# Shaping a minibinder for a plant A/B barrel protein

The target is a stress-response A/B barrel domain-containing protein from asterids: MCVSVCVSHGICRSLSLCVYIYSNTHSGGGLRWQMAEFTHLVVVKFKEEVVVEDIIKGLEELVSQVDIVKSFVWGKDIESMEMLRQGFTHAFMMTFGSKDDFTAFQTHPNHMQFSATFSAAIEKIVLLDFPVVAFKTPQ

The starting design is an 80-residue minibinder: DVLGVDFDSFSPDNKKIVRAFRQVSESIKRMARNGASKASLERNKRRLIRIYEMIEARPQDPQYEALSRLFLIGMIQVFV

The predicted pose of the binder on its target:
């Protein structure tokens, strides 16, 4: 907090700026969401005829071409019961520095080109896009 | 056909909905290529969602399943 800084006349201008920045970061839910890391989570079942290895290769290539993707992990289910899995087989998770970076990823020419291939391969999908809420700081 | 479904098989009312969906989805793709504002893209994505919701509200339509599959492809291309 900048209250003690206000005692100095030069720092009082800094105090006003500090209060302004503090108010924006605490009062603006939308501003907070834009500053938070952002996750794009995609859970799918591929159509039976799809060569899934080729789709994943394409995704890995796309991620390597777009440097605003902070991380990309994926996996195929090996453990869950079919009833609880509901037929879904694969999960893909990308994390970005902000929602703006996610939007830039979505509109990137390479993403738009790949999306035609990806969409044609999908039998069903669950999509969750969310600002990250961390309980424990990543180690 | 971008969405891969026989357009001529749809009822007149459903043809209008399919045409609207195609027009909005192609507009979103064009706007993304041309660097349109985030606000403009979001407005058009909301329009697309509203069109999709019109079909989801009518599960009794004999063409519901065909429409749902066609729109799923378009929704994936826009949102995924």
């Amino acid at each position: 907090m900048c209250v003690s800084v206000c005692v100095s006349h030069g720092i009082c201008r800094s105090l006003s700026l500090c209060v302004y920045i503090y108010s924006n970061t605490h009062s603006g839910g939308g501003l907070r969401w834009q500053m938070a890391e952002f996750t794009h989570l995609v859970v799918v079942k591929f159509k039976e005829e799809v060569v899934v290895e080729d789709i994943i290769k394409g995704l890995e290539e796309l991620v390597s071409q777009v440097d605003i993707v902070k991380s990309f992990v994926w996996g195929k289910d090996i453990e869950s019961m079919e009833m609880l899995r509901q037929g879904f087989t694969h999960a893909f998770m990308m994390t970005f520095g902000s929602k703006d970076d996610f939007t830039a990823f979505q509109t990137h020419p390479n993403h738009m080109q790949f999306s035609a291939t990806f969409s044609a391969a999908i039998e069903k999908i669950v999509l969750l896009d969310f600002p990250v809420v961390a309980f424990k700081t990543p180690q | 056909d971008v969405l891969g479904v026989d357009f001529d098989s749809f009822s007149p009312d459903n043809k209008k909905i399919v045409r609207a969906f195609r027009q909005v989805s192609e507009s979103i793709k064009r706007m993304a290529r041309n660097g349109a504002s985030k606000a403009s893209l979001e407005r058009n994505k909301r329009r697309l969602i509203r069109i999709y919701e019109m079909i989801e509200a009518r599960p009794q339509d004999p063409q519901y399943e065909a429409l749902s599959r066609l729109f799923l492809i378009g929704m994936i291309q826009v949102f995924v």

The site spans a helical stretch of the target, from Thr103 to Ala120, and neighboring strands. At the start, the binder's first helix rests against target Thr107 and Met112. Binder Ile76, in the third helix, and the terminal Val80 share a hydrophobic patch formed by target Val42, Phe118, Ile122 and Ile125.

All structures and outcomes here are computed rather than measured, so read every binding effect as a prediction.

## 1. Met31Phe

Binder Met31, in the first helix, makes no lasting contact with the target. Changing it to phenylalanine leaves the predicted hold tighter, and this candidate becomes the running best.

Phe31 packs against target Met112, and the pose shifts: binder Ala32 reaches target Gln113, binder Ala36 forms a backbone hydrogen bond with target Thr107, and binder Arg33 leaves Met112. The ring probably gives the flexible methionine a broad surface to lie against.

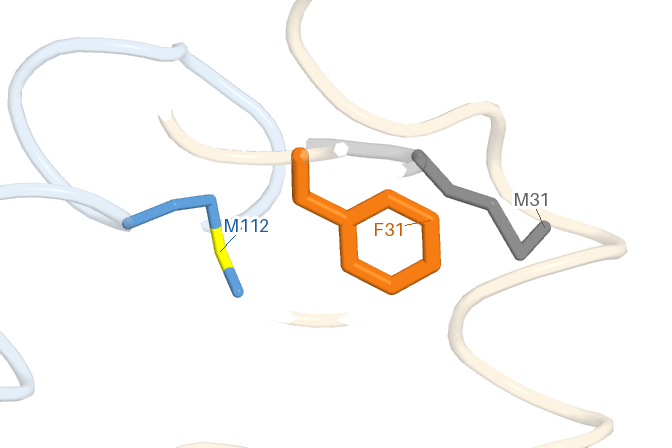
Met31Phe near target Met112, with the old binder overlaid on the new pose, the old side chain gray, the new one orange and the target blue. Dashes in these pictures mark polar contacts in a single prediction; the discussion ignores those that don't recur across predictions.

## 2. Phe31Ile

Isoleucine replaces the binder ring lying against target Met112. The model says this weakens the interface, so Phe31 stays.

No reliable pose emerges. A shorter, beta-branched side chain may be unable to cover Met112 as the ring does, despite being hydrophobic.

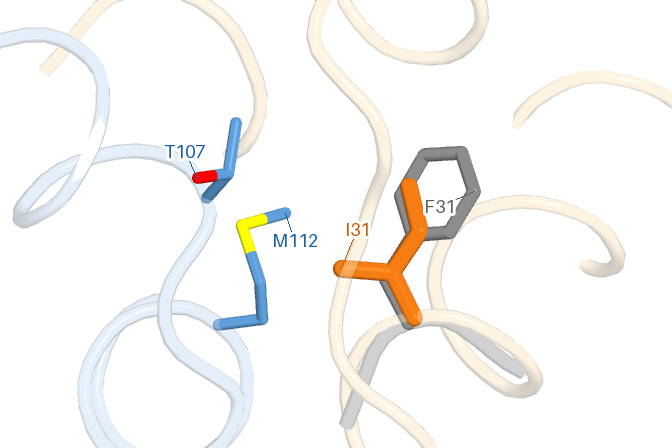
Phe31Ile overlaid on the earlier pose, with target Thr107 and Met112.

## 3. Lys45Ser and Phe79Gln

Binder Lys45, in the second helix, grazes target Gln106, while Phe79, in the third, hydrogen-bonds to it through the backbone. Our model suggests that changing them to serine and glutamine greatly hinders recognition, and both are dropped.

The binder cannot be placed with confidence. Glutamine could make the same backbone bond, so the lost ring may have supported the local fold, but either change could be responsible.

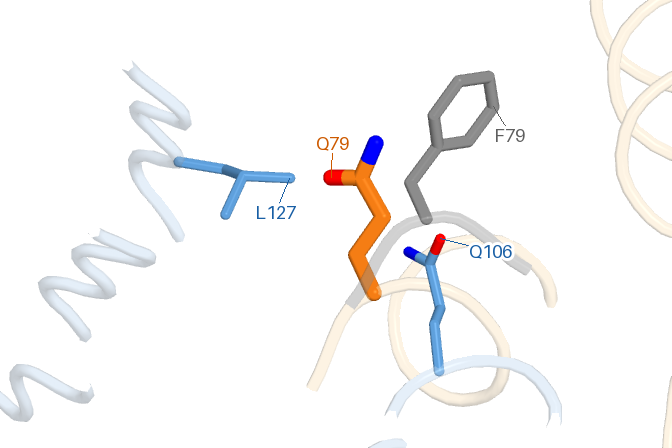
Phe79Gln overlaid on the earlier pose, with target Gln106 and Leu127.

## 4. Gly35Tyr and Val80Arg

Binder loop residue Gly35 skims target Thr107, His108 and Pro109. Binder Val80 sits in the hydrophobic patch, with backbone hydrogen bonds to target His40 and His111. With tyrosine and arginine, the predicted hold is far looser, and neither is kept.

There is no dependable pose. Putting a long, charged arginine among nonpolar residues is a plausible cost, as is losing glycine's flexibility.

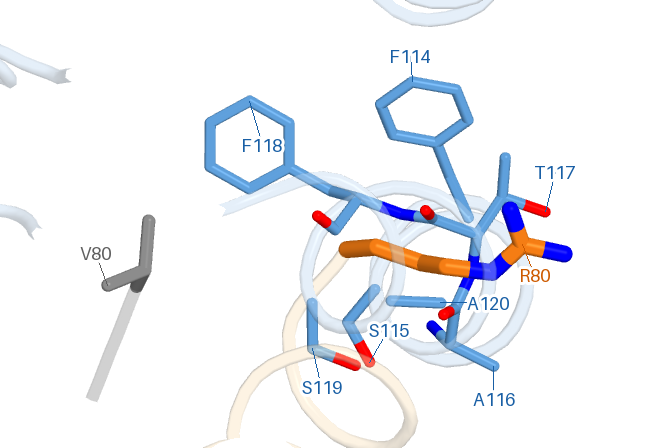
Val80Arg overlaid on the earlier pose, with target Phe114 through Ala120.

## 5. Ser37Arg and Lys45Ile

Binder loop residue Ser37 lightly touches target Thr107, as binder Lys45 does target Gln106. The model says this pair weakens the interface severely, so the running best stands.

The pose is uncertain, and such faint contacts do not explain so large a loss. Both candidates that replace Lys45 fare badly, though neither isolates it.

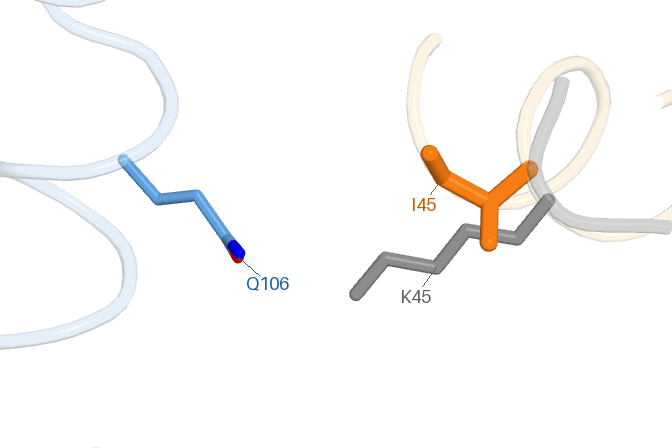
Lys45Ile overlaid on the earlier pose, with target Gln106.

## 6. Ala20Met and Gln60Asn

Neither binder Ala20, in the first helix, nor Gln60, in a loop, has a stable target contact. Our model suggests that the changes leave recognition about the same, and they are not carried forward.

The new residues also stay off the interface, which probably explains the tolerance.

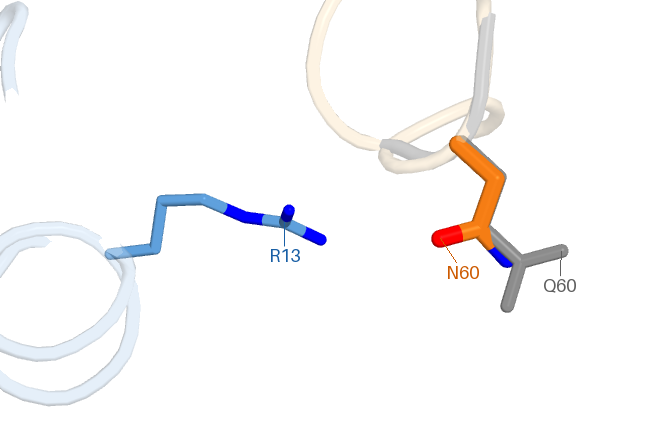
Gln60Asn with target Arg13, the old binder overlaid on the new pose.

## 7. Leu41Asn and Ile76Asn

Binder Leu41, in the second helix, leans on target Gln106, and binder Ile76 nestles among target Phe118, Ser119, Ile122 and Ile125. Asparagine at both positions leaves the modeled hold much looser, and the candidate is discarded.

No convincing pose remains. Polar amides are costly to bury without hydrogen-bond partners, so they are likely poor substitutes for this nonpolar packing.

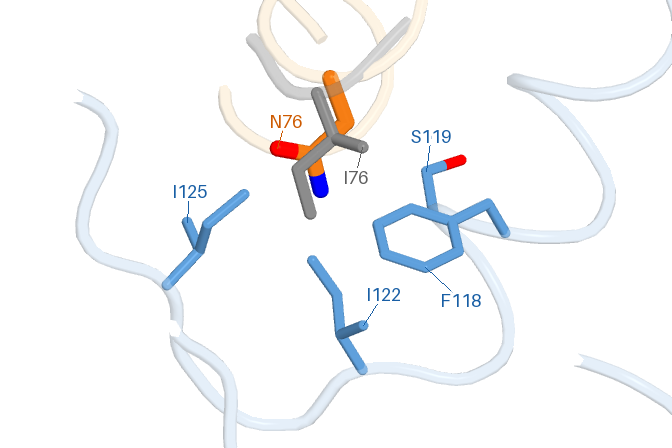
Ile76Asn with target Phe118, Ser119, Ile122 and Ile125.

## 8. Phe31Tyr and Gln77Phe

Binder Phe31 contacts target Met112, and binder Gln77, in the third helix, contacts target Ser115. According to the model, these changes weaken the interface, so both are set aside.

Tyr31 keeps its partner, and Phe77 spreads across target Met112, Ser115 and Ala116. Met112 gains binder Leu41 but loses binder Ala32. Crowding may disturb the earlier fit, or tyrosine's hydroxyl may be poorly accommodated.

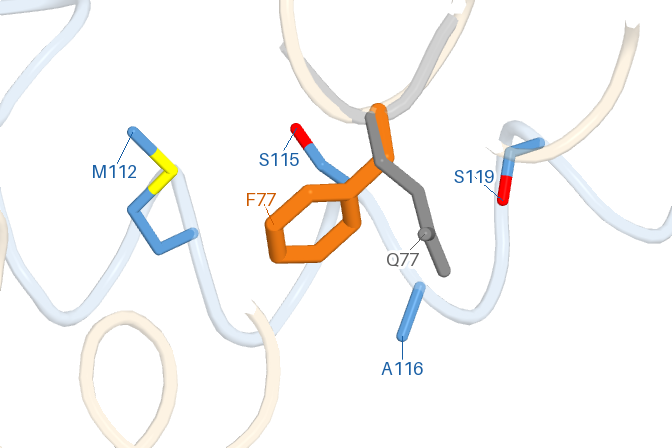
Gln77Phe with target Met112, Ser115, Ala116 and Ser119.

## 9. Ala36Met and Ile76Ser

Binder loop residue Ala36 lies against target Thr107, bonded backbone to backbone, while binder Ile76 covers the hydrophobic patch. Our model suggests that methionine and serine here sharply hinder recognition, and neither is retained.

The binder's placement is unresolved. Small, polar serine probably leaves the patch underfilled, although methionine could also disrupt the loop.

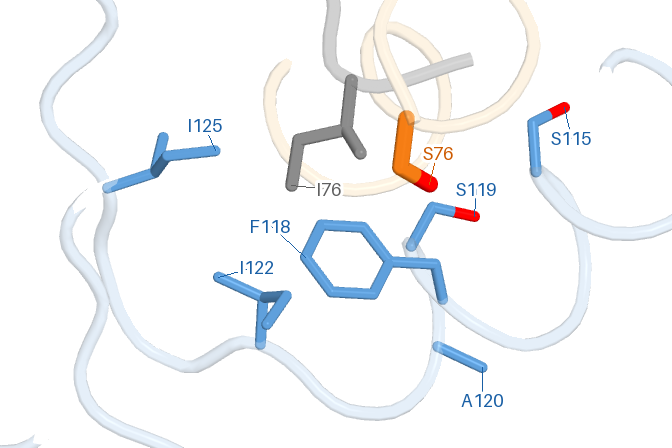
Ile76Ser overlaid on the earlier pose, with target residues including Phe118, Ile122 and Ile125.

## 10. Lys29Glu and Phe71Leu

Binder Lys29 and Phe71, in the first and third helices, have no consistent target partners. Glutamate and leucine leave the predicted hold tighter, and both join the running best.

Neither engages the target, though binder Gln77 now reaches target Ala116. The contacts explain little here, and the benefit may come indirectly from how the helices settle.

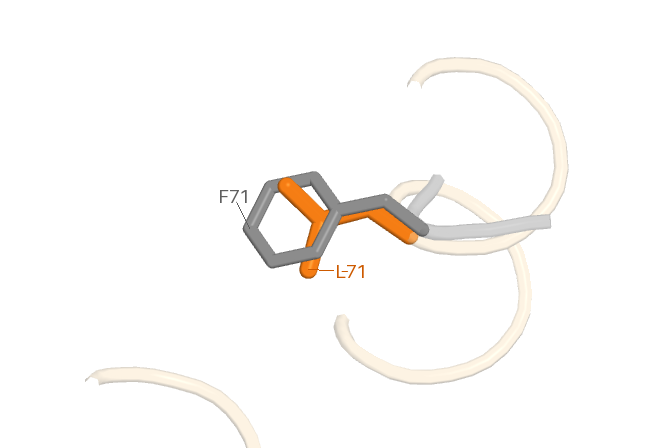
Phe71Leu, with no target residue near enough to draw.

## 11. Ala36Asp and Ile76Glu

Acidic residues replace binder Ala36, against target Thr107, and binder Ile76, on the hydrophobic patch. The model says this weakens the interface, so the running best is unchanged.

Asp36 keeps the Thr107 contacts and adds target Met112. Glu76 hydrogen-bonds to target Ser119 but loses Phe118, and binder Ile28 and Phe31 come off Met112. New polar contacts, including a salt bridge from binder Lys38 to target Asp100, apparently cannot repay the lost packing.

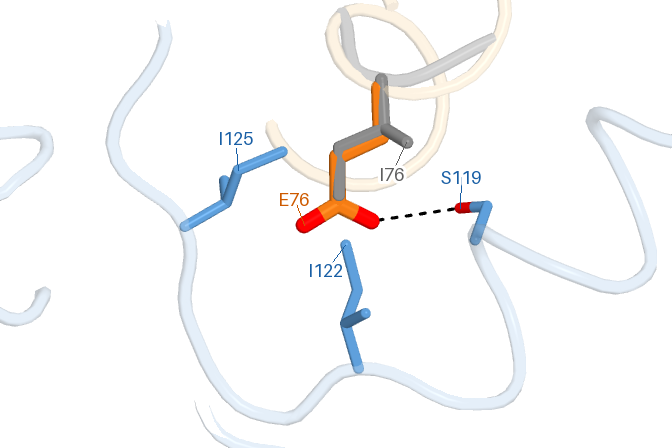
Ile76Glu with target Ser119, Ile122 and Ile125, the old binder overlaid on the new pose.

## 12. Ile73Tyr and Gly74Leu

In the binder's third helix, Ile73 just brushes target Ser119, and Gly74 has no regular contact. Our model suggests that tyrosine and leucine enhance recognition, and both are carried forward.

Tyr73 lies over target Ser119 and Ala120, with a backbone hydrogen bond to Ser119. Binder Gln77 also reaches Ser119, and binder Lys45 hydrogen-bonds to target Gln106. Leu74 stays off the target but may steady the helix, so either change could contribute.

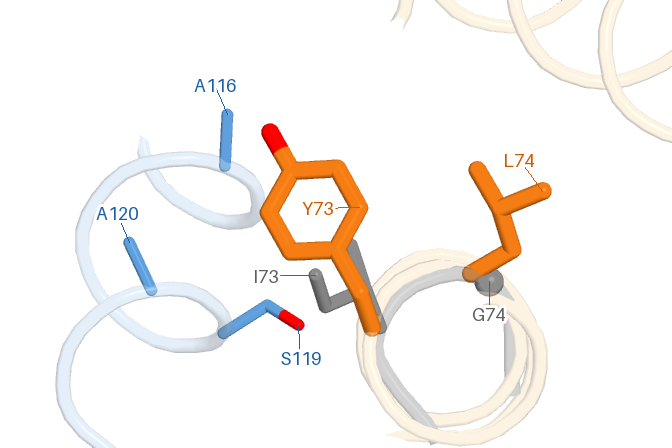
Ile73Tyr and Gly74Leu with target Ala116, Ser119 and Ala120.

## 13. Ala32Tyr and Gly35Phe

Binder Ala32 fits against target Met112 and Gln113, with a backbone hydrogen bond to the latter. Binder Gly35 grazes target Thr107 and Pro109. Rings at both positions leave the computed hold looser, and they are dropped.

Tyr32 makes only glancing contacts, and Phe35 makes none that last. Binder Gln77 loses target Ser119, and binder Arg69 nears the like-charged target Lys47. The added bulk may nudge the binder out of place.

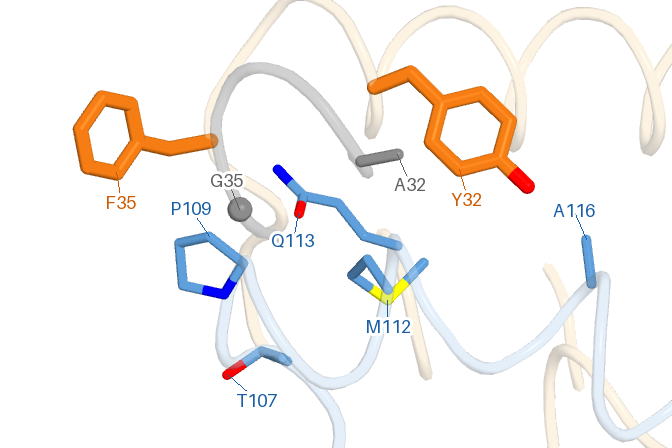
Ala32Tyr and Gly35Phe with target Thr107, Pro109, Met112, Gln113 and Ala116.

## 14. Leu41Phe and Gln77Ser

Binder Leu41 rests on target Gln106 and Thr107, while binder Gln77 spans target Ser115, Ala116 and Ser119. The model says the two changes weaken the interface, and neither stays.

Phe41 adds target Met112, and Ser77 trades packing for hydrogen bonds to Ser115 and Ser119. Serine may cover too little surface, or the ring may fit awkwardly.

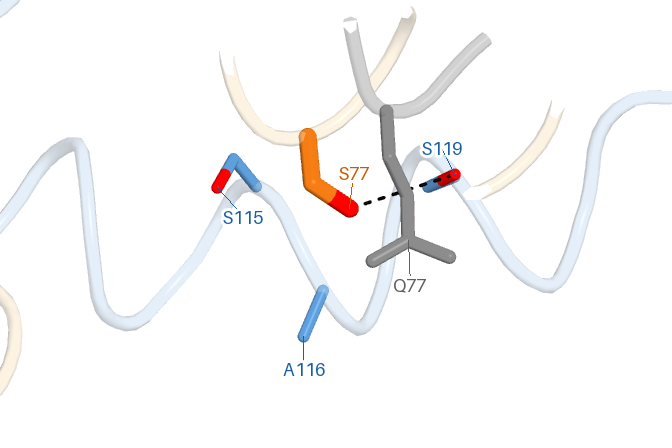
Gln77Ser with target Ser115, Ala116 and Ser119.

## 15. Pro12Glu and Val78Leu

Binder Pro12, in the first helix, is off the interface, and Val78, in the third, skims target Gln106. Our model suggests that glutamate and leucine enhance recognition, giving a new running best.

Glu12 stays off the target, Leu78 only brushes target Gln106 and Met112, and binder Val80 regains target Ile125. Both new residues favor helices more than their predecessors, so a steadier scaffold is a plausible reason.

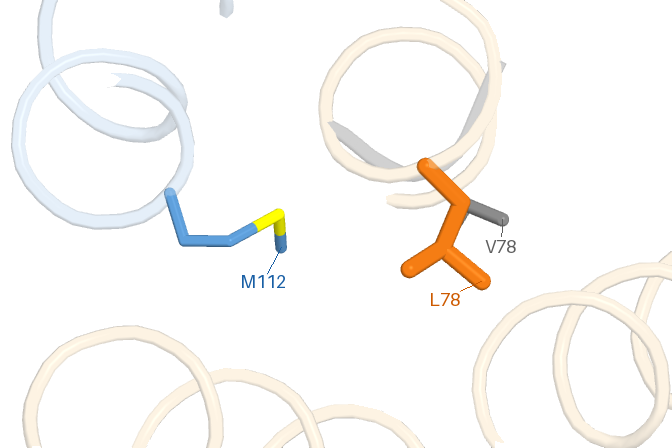
Val78Leu with target Met112.

## 16. Ala32Tyr

Binder Ala32, against target Met112 and Gln113, now becomes tyrosine alone. The predicted hold is looser, so alanine stays.

Tyr32 preserves those contacts, but binder Ile28 loses target Met112, binder Gln77 loses target Ser119, and binder Arg69 again approaches target Lys47. The echo of candidate 13 suggests that bulk here disturbs the wider fit.

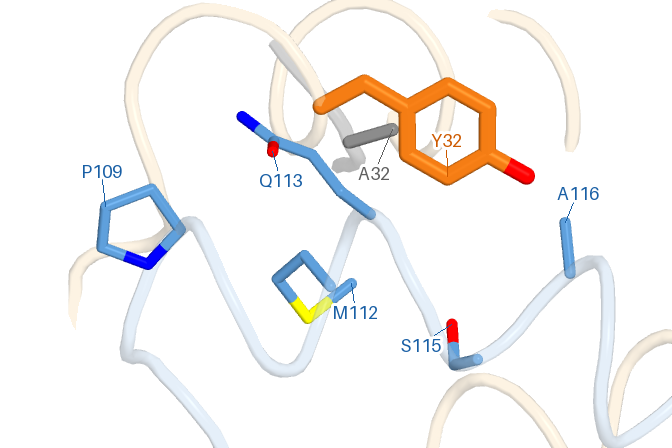
Ala32Tyr with target Pro109, Met112, Gln113, Ser115 and Ala116.

## What this target wants

The overall best is candidate 15, which carries Pro12Glu, Lys29Glu, Met31Phe, Phe71Leu, Ile73Tyr, Gly74Leu and Val78Leu. Its interface is confidently modeled, and it is predicted to bind far better than the starting design.

Its sequence is: DVLGVDFDSFSEDNKKIVRAFRQVSESIERFARNGASKASLERNKRRLIRIYEMIEARPQDPQYEALSRLLLYLMIQLFV

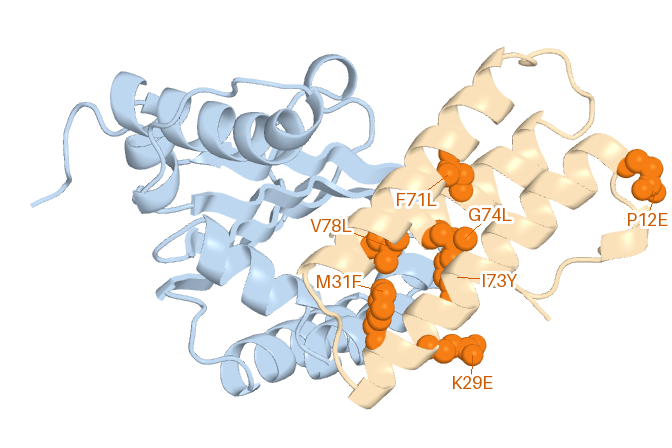
The final complex, with the target pale blue, the binder pale orange and side chains that differ from the start as orange spheres.

The predictions favor two packed regions. Around target Met112, they favor binder Phe31 and a small Ala32, supported by Ile28. On the patch around target Phe118 and Ile125, they favor branched hydrophobic side chains, as in binder Ile76 and Val80.

Around these, binder Tyr73 and Gln77 cover the target helix near Ser119, while binder Leu41 and Lys45 meet target Gln106. Backbone hydrogen bonds at binder positions 32, 36, 73, 79 and 80 complete the interface. Helix-friendly residues elsewhere may help, though they appear only in paired changes.

The predictions argue against isoleucine at binder position 31 and tyrosine at 32. With less certainty, because the changes come in pairs, they also disfavor polar or charged residues at 76 and 80, rings at 35, and replacing Lys45 or Gln77. Extra hydrogen bonds or salt bridges appear to be a poor trade when they cost existing packing.